The surface covered by this antibody is a mostly convex patch of loops and short helices, with a strand edge beside it. It is rich in prolines and dotted with lysines, an arginine and a few acidic residues. The target is a carboxypeptidase regulatory-like domain-containing protein from Planctomycetaceae, and the binder is an antibody Fv. All structures and outcomes here are computed estimates, which only experiments could confirm.

Target sequence: MGTVSGVLKIDNKEFSSGEIHLTSVDQGAGASANLTAGGAFQIDGKLPVGDYKVYITKPSLGDVPPSEDGNPELRQPLKDVAKKYQSEATTDKVVTVSEGANTLDVELTP

Starting design, VH and VL: VH: QVQLQQPGAELVQPGTSVRLSCKASGYPFTKYIMHWVKQRPGQGLEWIGEIYVKWDYANYNEKFKTKATLTVDKSSSTAYMQLSSLTSEDSAVYYCTRLDHHTDAFDYWGQGTLVTVSA VL: DIQMTQSPASLSASVGETVTITCRASGNTDDDVAWYQQKQGKSPQLLVYNGIILADGVPSRFSGSESGTQYSLKINSLQPEDFGSYYCQHSGYYPRTFGSGTKLELK

In silico complex, binder last:
Amino acid sequence: MGTVSGVLKIDNKEFSSGEIHLTSVDQGAGASANLTAGGAFQIDGKLPVGDYKVYITKPSLGDVPPSEDGNPELRQPLKDVAKKYQSEATTDKVVTVSEGANTLDVELTP
Amino acid sequence: QVQLQQPGAELVQPGTSVRLSCKASGYPFTKYIMHWVKQRPGQGLEWIGEIYVKWDYANYNEKFKTKATLTVDKSSSTAYMQLSSLTSEDSAVYYCTRLDHHTDAFDYWGQGTLVTVSA
Amino acid sequence: DIQMTQSPASLSASVGETVTITCRASGNTDDDVAWYQQKQGKSPQLLVYNGIILADGVPSRFSGSESGTQYSLKINSLQPEDFGSYYCQHSGYYPRTFGSGTKLELK
Repeated sequence: MGTVSGVLKIDNKEFSSGEIHLTSVDQGAGASANLTAGGAFQIDGKLPVGDYKVYITKPSLGDVPPSEDGNPELRQPLKDVAKKYQSEATTDKVVTVSEGANTLDVELTP
Repeated sequence: QVQLQQPGAELVQPGTSVRLSCKASGYPFTKYIMHWVKQRPGQGLEWIGEIYVKWDYANYNEKFKTKATLTVDKSSSTAYMQLSSLTSEDSAVYYCTRLDHHTDAFDYWGQGTLVTVSA
Repeated sequence: DIQMTQSPASLSASVGETVTITCRASGNTDDDVAWYQQKQGKSPQLLVYNGIILADGVPSRFSGSESGTQYSLKINSLQPEDFGSYYCQHSGYYPRTFGSGTKLELK
């Protein structure tokens, strides 16, 4: 079991919009975290040791108070994230979680 | 396993009201937004509106604002849509469907309720 | 209101062929566009979201593309289970609207 935190960069620039997902390639495990200032993220709890696919999504709409216009600015697709990284099925980014504390430098290409 | 259960059919009289139900199971009901969609034969799909279950707060397509009323019963995990002042134009299949918050798209749909407004 | 003009309205094709269905938005959707498949007598099922991203469990022979306000769904190597109706839908601004649909029939 390992703890996971890190920084997300796209084209060597910190990317702080949305939610980062880690999905195990072979263990049925996964987690996600919101991206924060500086591209930082922290996974709550621990993950089994192994390899994880990385993909990025919009923030959760269900965690936002409702508005009369439906918060259209939060529904926009992530244009600065290459489309392959927006789905578990298409992403080719893999990171490794080791026993203990993991501080991951996650780099995605444009 | 996510399921949205709707009754198969309702036969109703013109000028009356009907309340359609959508019973949700297999997910945390209050954490999602429930939507309703109308489908008439040959007319395609129309978005009626949505209800933020946690806040009991509804937004409507202006076209349906006086026709439809969306409510929820959190204790039974059931969403409702009442259709008022029924006419033959209201004869359609009505779906409840769940918004997936990551994709902003409808990932699970009920089987639909066929409403028939008979003369 | 943003209208989604979908074409063609119907399409006949054989198993193994490749087909493309298009939608044109009357305004800016921020590419928040989805595609749904609806088989006869069934509810719709999500295929594509954000214009180009395949939903979980959808076969890779389906793909979405976007150019300006035009969105396309391509189905490579049609299978028997792919016949039915297809709808595009935008969610960028209220109201959410659907295209008029494309009925894909076996030739």

Numbering runs sequentially along each chain, so it differs from antibody numbering schemes. In the starting model, VH Tyr52, Trp55 and Tyr57 packed against target Pro66, while VH Asp104 paired with target Arg75. VL contributed acidic residues near target Lys58 and Lys79, and Tyr94 over target Asp69 and Gly70. This design was the first incumbent.

### Candidate 1: VL Ser91 and Gly92

The substitutions were VL Ser91 to Glu and Gly92 to Asp. The candidate ranked level with the incumbent, which stayed. Both original residues made backbone hydrogen bonds to target Arg75. Glu91 only grazed Lys58 and Arg75, and Asp92 had no lasting contact. Added negative charge near these basic residues may have offset the lost bonds.

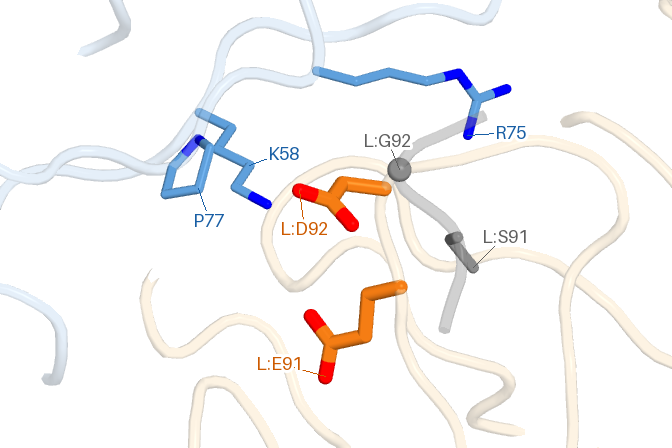
VL Ser91 to Glu and Gly92 to Asp near target Lys58, Arg75 and Pro77 (old side chains gray, new orange, target blue). Each close-up shows one of several predicted models, with close polar atoms joined by dashes; the discussion ignores those that don't recur across predictions.

### Candidate 2: VH Asp104, VL Leu54 and Tyr93

VH Asp104 to Asn, VL Leu54 to Phe and VL Tyr93 to Ile left computed binding essentially unchanged, so the incumbent stayed. Asn104 exchanged a salt bridge with target Arg75 for a hydrogen bond to its backbone. Ile93 lost Tyr93's packing on Pro72, and Phe54 lost a slight touch on Ser87. A new salt bridge from VH Glu50 to Arg75 may have compensated.

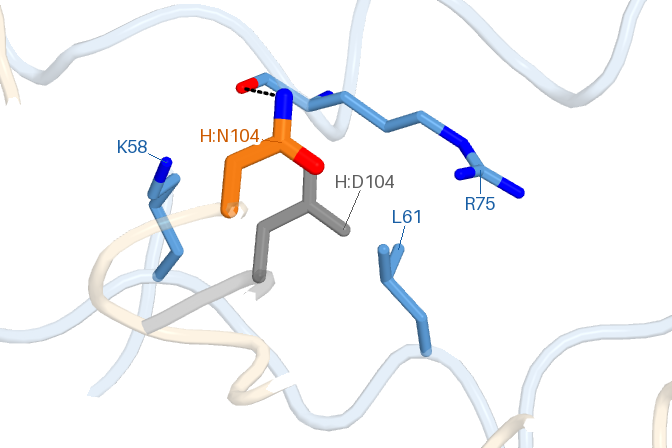
VH Asp104 to Asn near target Lys58, Leu61 and Arg75.

### Candidate 3: VL Tyr94

Here the only substitution was VL Tyr94 to Leu. It ranked about even, and the incumbent was kept. Leu94 packed on target Asp69 and Gly70, just as Tyr94 had. The likely reading is that a greasy side chain can cover this spot without an aromatic ring.

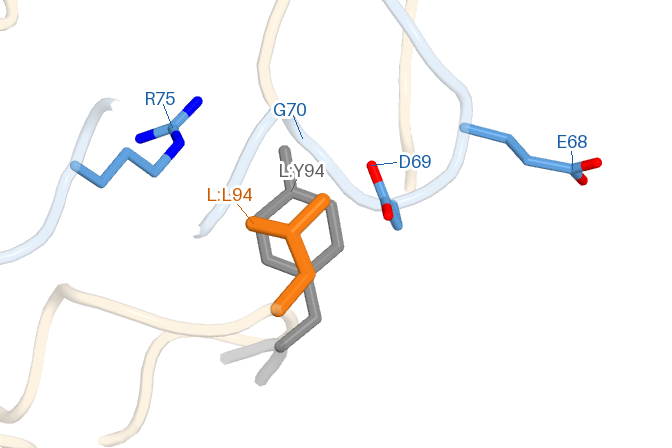
VL Tyr94 to Leu near target Glu68, Asp69, Gly70 and Arg75.

### Candidate 4: VL Asp30 and Gly92

With VL Asp30 to Tyr and Gly92 to Leu, the candidate ranked higher and became the incumbent. Asp30 had hydrogen-bonded to target Gln76; Tyr30 packed on it and added a backbone hydrogen bond to Lys79. Leu92 kept Gly92's backbone bond to Arg75 and newly packed on Pro72, Arg75 and Gln76. The larger side chains probably buried more surface, though their shares cannot be separated.

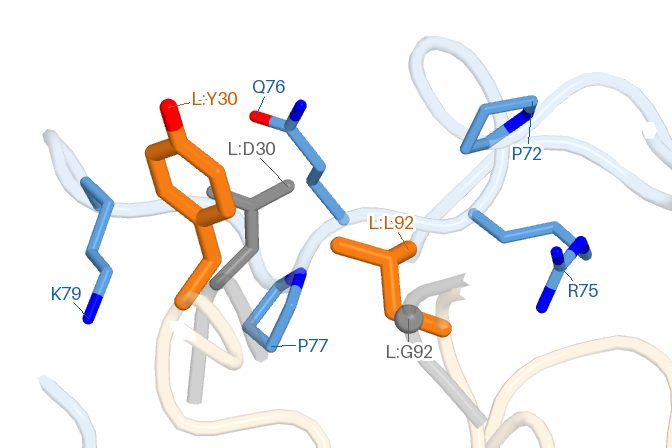
VL Asp30 to Tyr and Gly92 to Leu near target Pro72, Arg75, Gln76, Pro77 and Lys79.

### Candidate 5: VL Tyr49 and Tyr94

VL Tyr49 to Arg plus Tyr94 to Phe made a poorer predicted binder, and the incumbent stayed. Arg49, like Tyr49, only brushed target Gln86 and Ser87. Phe94 held Asp69 and Gly70 but lost Glu68. Elsewhere, VL Asn50 and Ile53 lost packing on Pro77 and Gln86. Reduced packing may explain the drop, but neither substitution can be blamed alone.

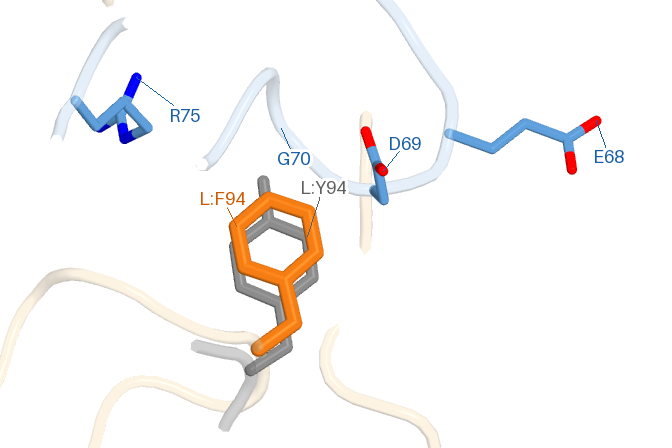
VL Tyr94 to Phe near target Glu68, Asp69, Gly70 and Arg75.

### Candidate 6: VH Lys31 and His101

VH Lys31 to Glu and His101 to Asn were predicted to stabilize the complex, and this candidate became the incumbent. Lys31 had hardly met target Gly62, whereas Glu31 sat near Asp63, a like charge. Asn101 kept His101's packing on Ser60 and its hydrogen bond to the backbone of Gly62, and added a backbone-to-backbone bond with Leu61. Like charges repel, so Glu31 is not an obvious source of the gain, but the pair was tested together.

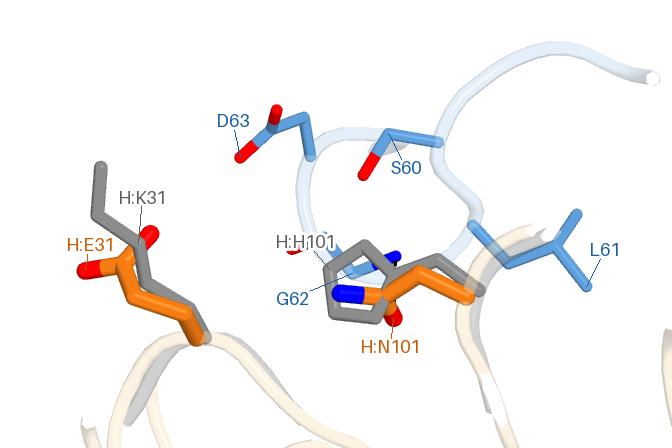
VH Lys31 to Glu and His101 to Asn near target Ser60, Leu61, Gly62 and Asp63.

### Candidate 7: VH Tyr57 and VL Arg96

Next came VH Tyr57 to Lys and VL Arg96 to Asn. Computed binding went down, and the incumbent stayed. Tyr57 had packed on target Pro66 and Ser67; Lys57 merely touched Ser67. Asn96 removed a like charge near Arg75 but made little contact. The whole pose also shifted. Lysine is probably a weak stand-in for an aromatic ring against proline, although the two effects remain entangled.

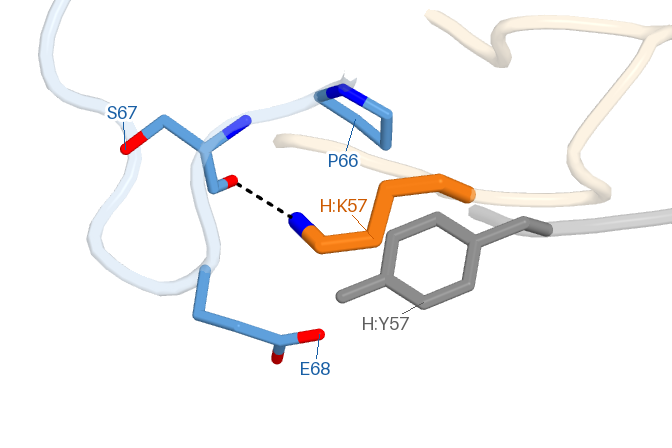
VH Tyr57 to Lys near target Pro66, Ser67 and Glu68.

### Candidate 8: VH His102 and VL Tyr30

VH His102 to Gln and VL Tyr30 to Gln ranked lower, leaving the incumbent in place. Gln102 gained a hydrogen bond to target Glu19 and kept those to Thr57 and the backbone of Lys58, but lost packing on His21 and Ser60. Gln30 only skimmed Gln76, where Tyr30 had packed. Losing two rings' worth of packing is a plausible cause.

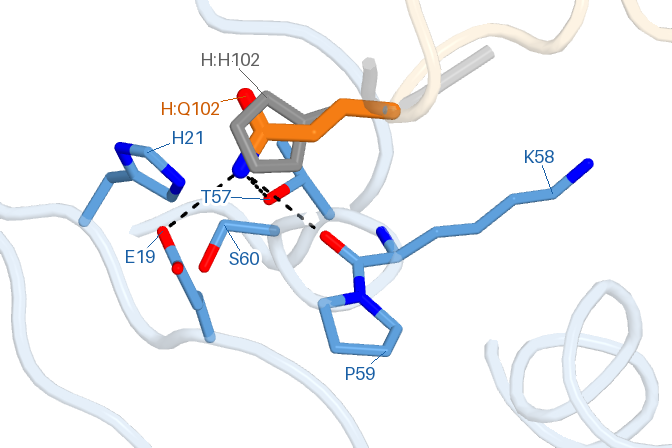
VH His102 to Gln near target Glu19, His21, Thr57, Lys58, Pro59 and Ser60.

### Candidate 9: VL Tyr30 and Arg96

VL Tyr30 to Phe and Arg96 to Val were predicted to destabilize the complex strongly, so the incumbent stayed. Phe30 moved its packing from target Gln76 to Pro77 and Lys79. Val96 made no lasting contact, whereas Arg96 had sat near the like-charged Arg75. The pose shifted, and VH Lys54 lost its salt bridge with Asp63. These local contacts do not explain so large a fall.

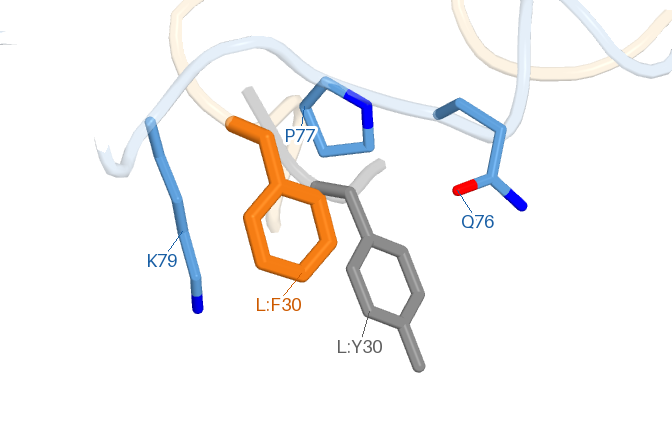
VL Tyr30 to Phe near target Gln76, Pro77 and Lys79.

### Candidate 10: VL Tyr94 again

VL Tyr94 to Met, made alone, gave no real change in rank, and the incumbent held. Met94 still packed on target Asp69 but not Gly70, and the backbone bonds from VL Ser91 and Leu92 to Arg75 disappeared. As with leucine, a flexible hydrophobic side chain seemed to be tolerated here.

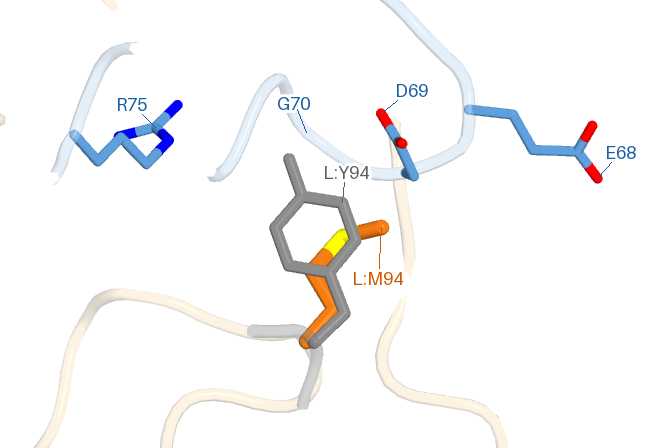
VL Tyr94 to Met near target Glu68, Asp69, Gly70 and Arg75.

### Candidate 11: VH Asp104

A single substitution, VH Asp104 to His, made a better predicted binder and the new incumbent. Asp104 had packed on target Leu61 and Arg75, with a salt bridge to Arg75. His104 gave up that bridge, kept the packing, extended it to Lys58 and hydrogen-bonded to the backbone of Pro59. The larger ring's wider reach probably outweighed the lost charge pairing.

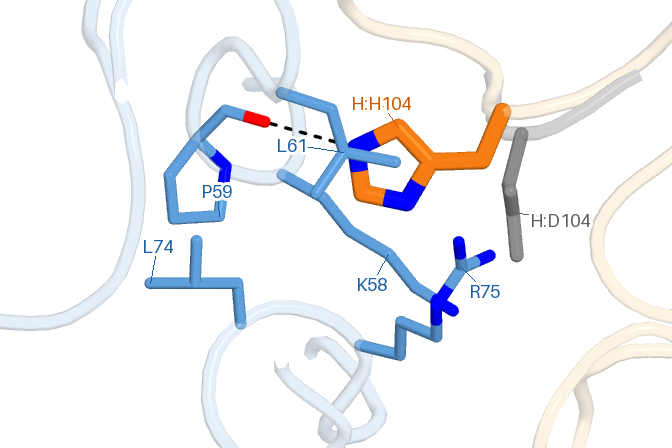
VH Asp104 to His near target Lys58, Pro59, Leu61, Leu74 and Arg75.

### Candidate 12: VL Asp32 and Ser91

VL Asp32 to Val and Ser91 to Pro sent the candidate far down the ranking; the incumbent stayed. Asp32 had formed a salt bridge with target Lys58, while Val32 packed on Pro77 instead. Pro91 lost Ser91's backbone hydrogen bond to Arg75. Removing a negative charge beside a lysine likely hurt, but the proline may have contributed too.

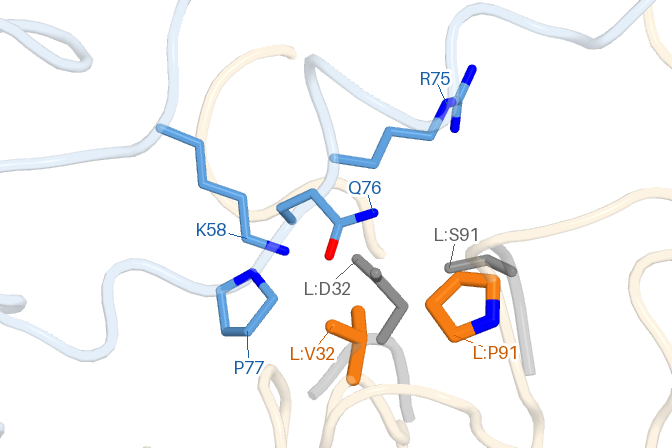
VL Asp32 to Val and Ser91 to Pro near target Lys58, Arg75, Gln76 and Pro77.

### Candidate 13: VH Tyr52, Tyr57 and Leu99

Three VH substitutions, Tyr52 to Trp, Tyr57 to Phe and Leu99 to Tyr, produced a much poorer predicted binder, and the incumbent stayed. Trp52 packed on target Pro65 and Pro66, Phe57 kept Pro66, and Tyr99 gained Leu61 and Arg75. Yet VH Asn59 and Asn101 lost hydrogen bonds to the backbones of Ser67 and Gly62. The added bulk at 52 and 99 may have disturbed them.

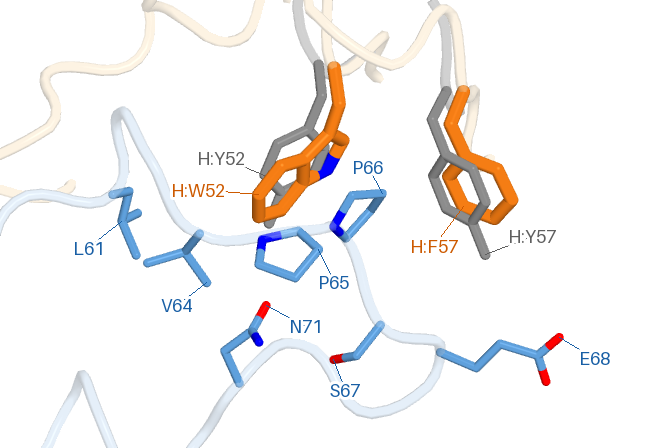
VH Tyr52 to Trp and Tyr57 to Phe near target Leu61, Val64, Pro65, Pro66, Ser67, Glu68 and Asn71.

### Candidate 14: VH Tyr57, VL Ile52 and Ile53

VH Tyr57 to Phe returned, now with VL Ile52 to Val and Ile53 to Leu. Computed binding went up, and the candidate became the incumbent. Phe57 packed on target Pro66 as Tyr57 had. Val52 kept its packing on Lys83 but lost a backbone hydrogen bond to it; Leu53 kept Gln86 but not Lys83. The contacts do not explain the gain.

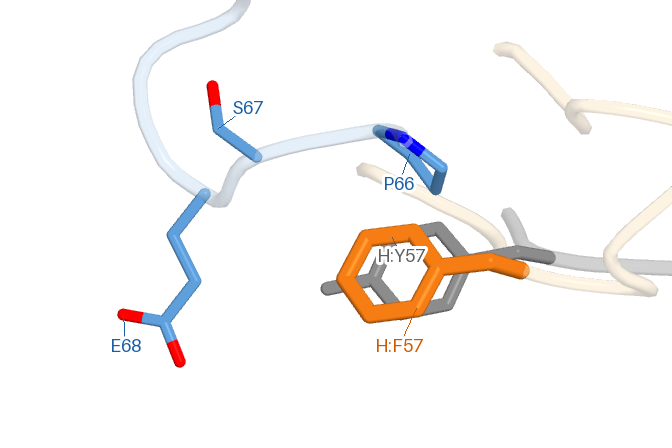
VH Tyr57 to Phe near target Pro66, Ser67 and Glu68.

### Candidate 15: VH Glu31

VH Glu31 to Ile, tested alone, ranked on a par with the incumbent, which stayed. Glu31 had been a like charge near target Asp63; Ile31 packed on that residue instead. Relieving the repulsion apparently mattered little at this position.

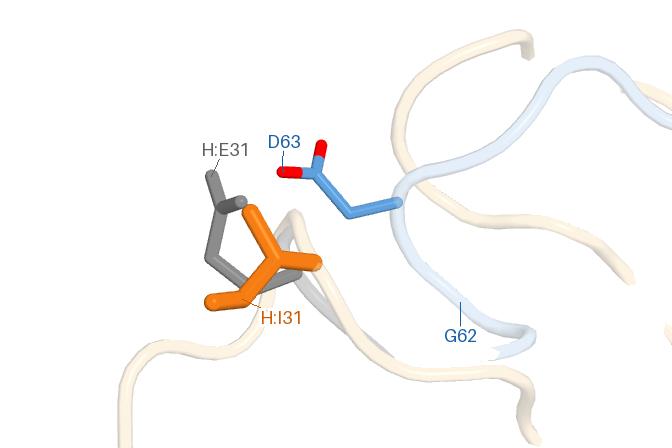
VH Glu31 to Ile near target Gly62 and Asp63.

### Candidate 16: VH His104 and VL Leu92

VH His104 to Asp and VL Leu92 to Ile ranked lower, and the incumbent stayed. Asp104 regained the salt bridge with target Arg75 but lost packing on Lys58 and the bond to the backbone of Pro59. Ile92 kept Pro72 and Arg75 and added Gln76. The loss of histidine's broader contact is the likelier cause, given its earlier gain alone.

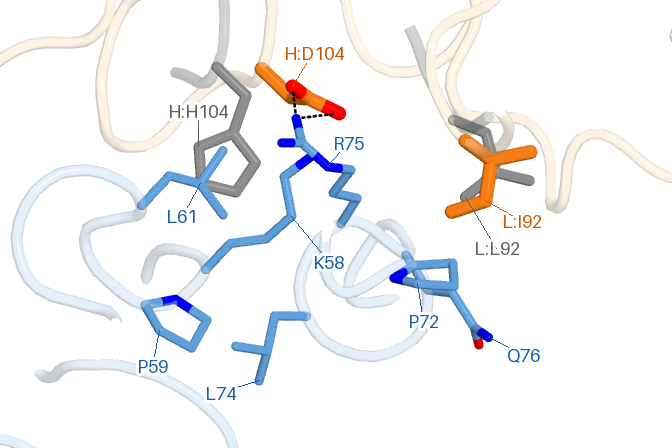
VH His104 to Asp and VL Leu92 to Ile near target Lys58, Pro59, Leu61, Pro72, Leu74, Arg75 and Gln76.

### Candidate 17: VH Asn101 and VL Asn50

VH Asn101 to Thr and VL Asn50 to Trp were predicted to destabilize the complex severely; the incumbent stayed. Thr101 kept the backbone bond with target Leu61 but lost the one to the backbone of Gly62. Trp50 packed on Pro77, Lys83 and Gln86, giving up Asn50's hydrogen bond to Lys58. Lost polar contacts may be responsible, though the two cannot be separated.

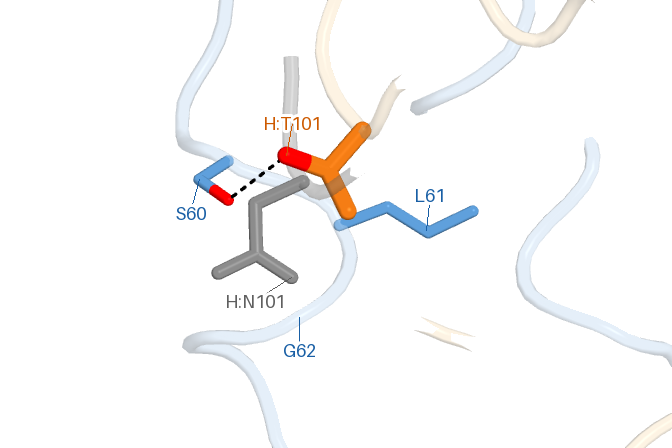
VH Asn101 to Thr near target Ser60, Leu61 and Gly62.

### The final design

The best design overall was candidate 14, which ranked far above the start, with a confidently modelled interface.

Final design, VH and VL: VH: QVQLQQPGAELVQPGTSVRLSCKASGYPFTEYIMHWVKQRPGQGLEWIGEIYVKWDFANYNEKFKTKATLTVDKSSSTAYMQLSSLTSEDSAVYYCTRLDNHTHAFDYWGQGTLVTVSA VL: DIQMTQSPASLSASVGETVTITCRASGNTYDDVAWYQQKQGKSPQLLVYNGVLLADGVPSRFSGSESGTQYSLKINSLQPEDFGSYYCQHSLYYPRTFGSGTKLELK

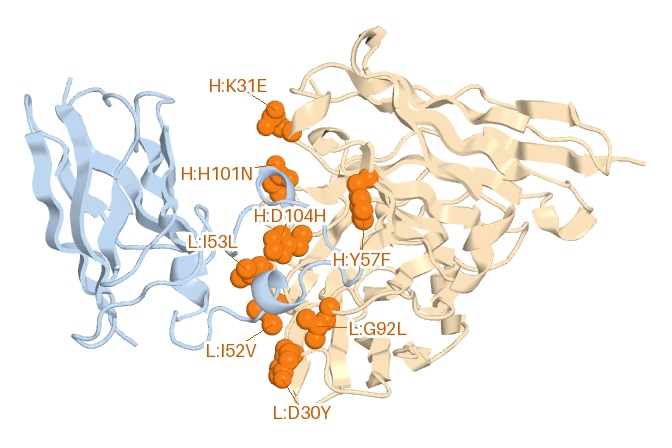
The whole final complex, target pale blue and binder pale orange, with side chains that differ from the start as orange spheres.

### What this target wants from a binder

The predictions favored an aromatic side chain at VH 57 against target Pro66: phenylalanine was carried forward, while lysine accompanied a drop. VH 104 gave the clearest lesson, since histidine helped when tested alone, reaching Lys58, Leu61, Arg75 and the backbone of Pro59. Asparagine at VH 101 and histidine at VH 102 suited the polar stretch around Ser60, Gly62 and Thr57, though their replacements were always tested in company.

On VL, the predictions favored tyrosine at 30 and leucine at 92 over Pro72, Arg75 and Gln76, and an acidic residue at 32 facing Lys58. Position 94 accepted leucine or methionine without gain, and VH 31 was similarly indifferent between glutamate and isoleucine.

The predictions advised against losing the acid at VL 32, putting proline at VL 91 or tryptophan at VL 50, and adding bulk at VH 52 and 99 together. Each of these warnings came from combined substitutions, so each remains provisional. Changes at VL 96 also accompanied losses, despite the like charge of Arg96 near Arg75, and the contacts leave that unexplained.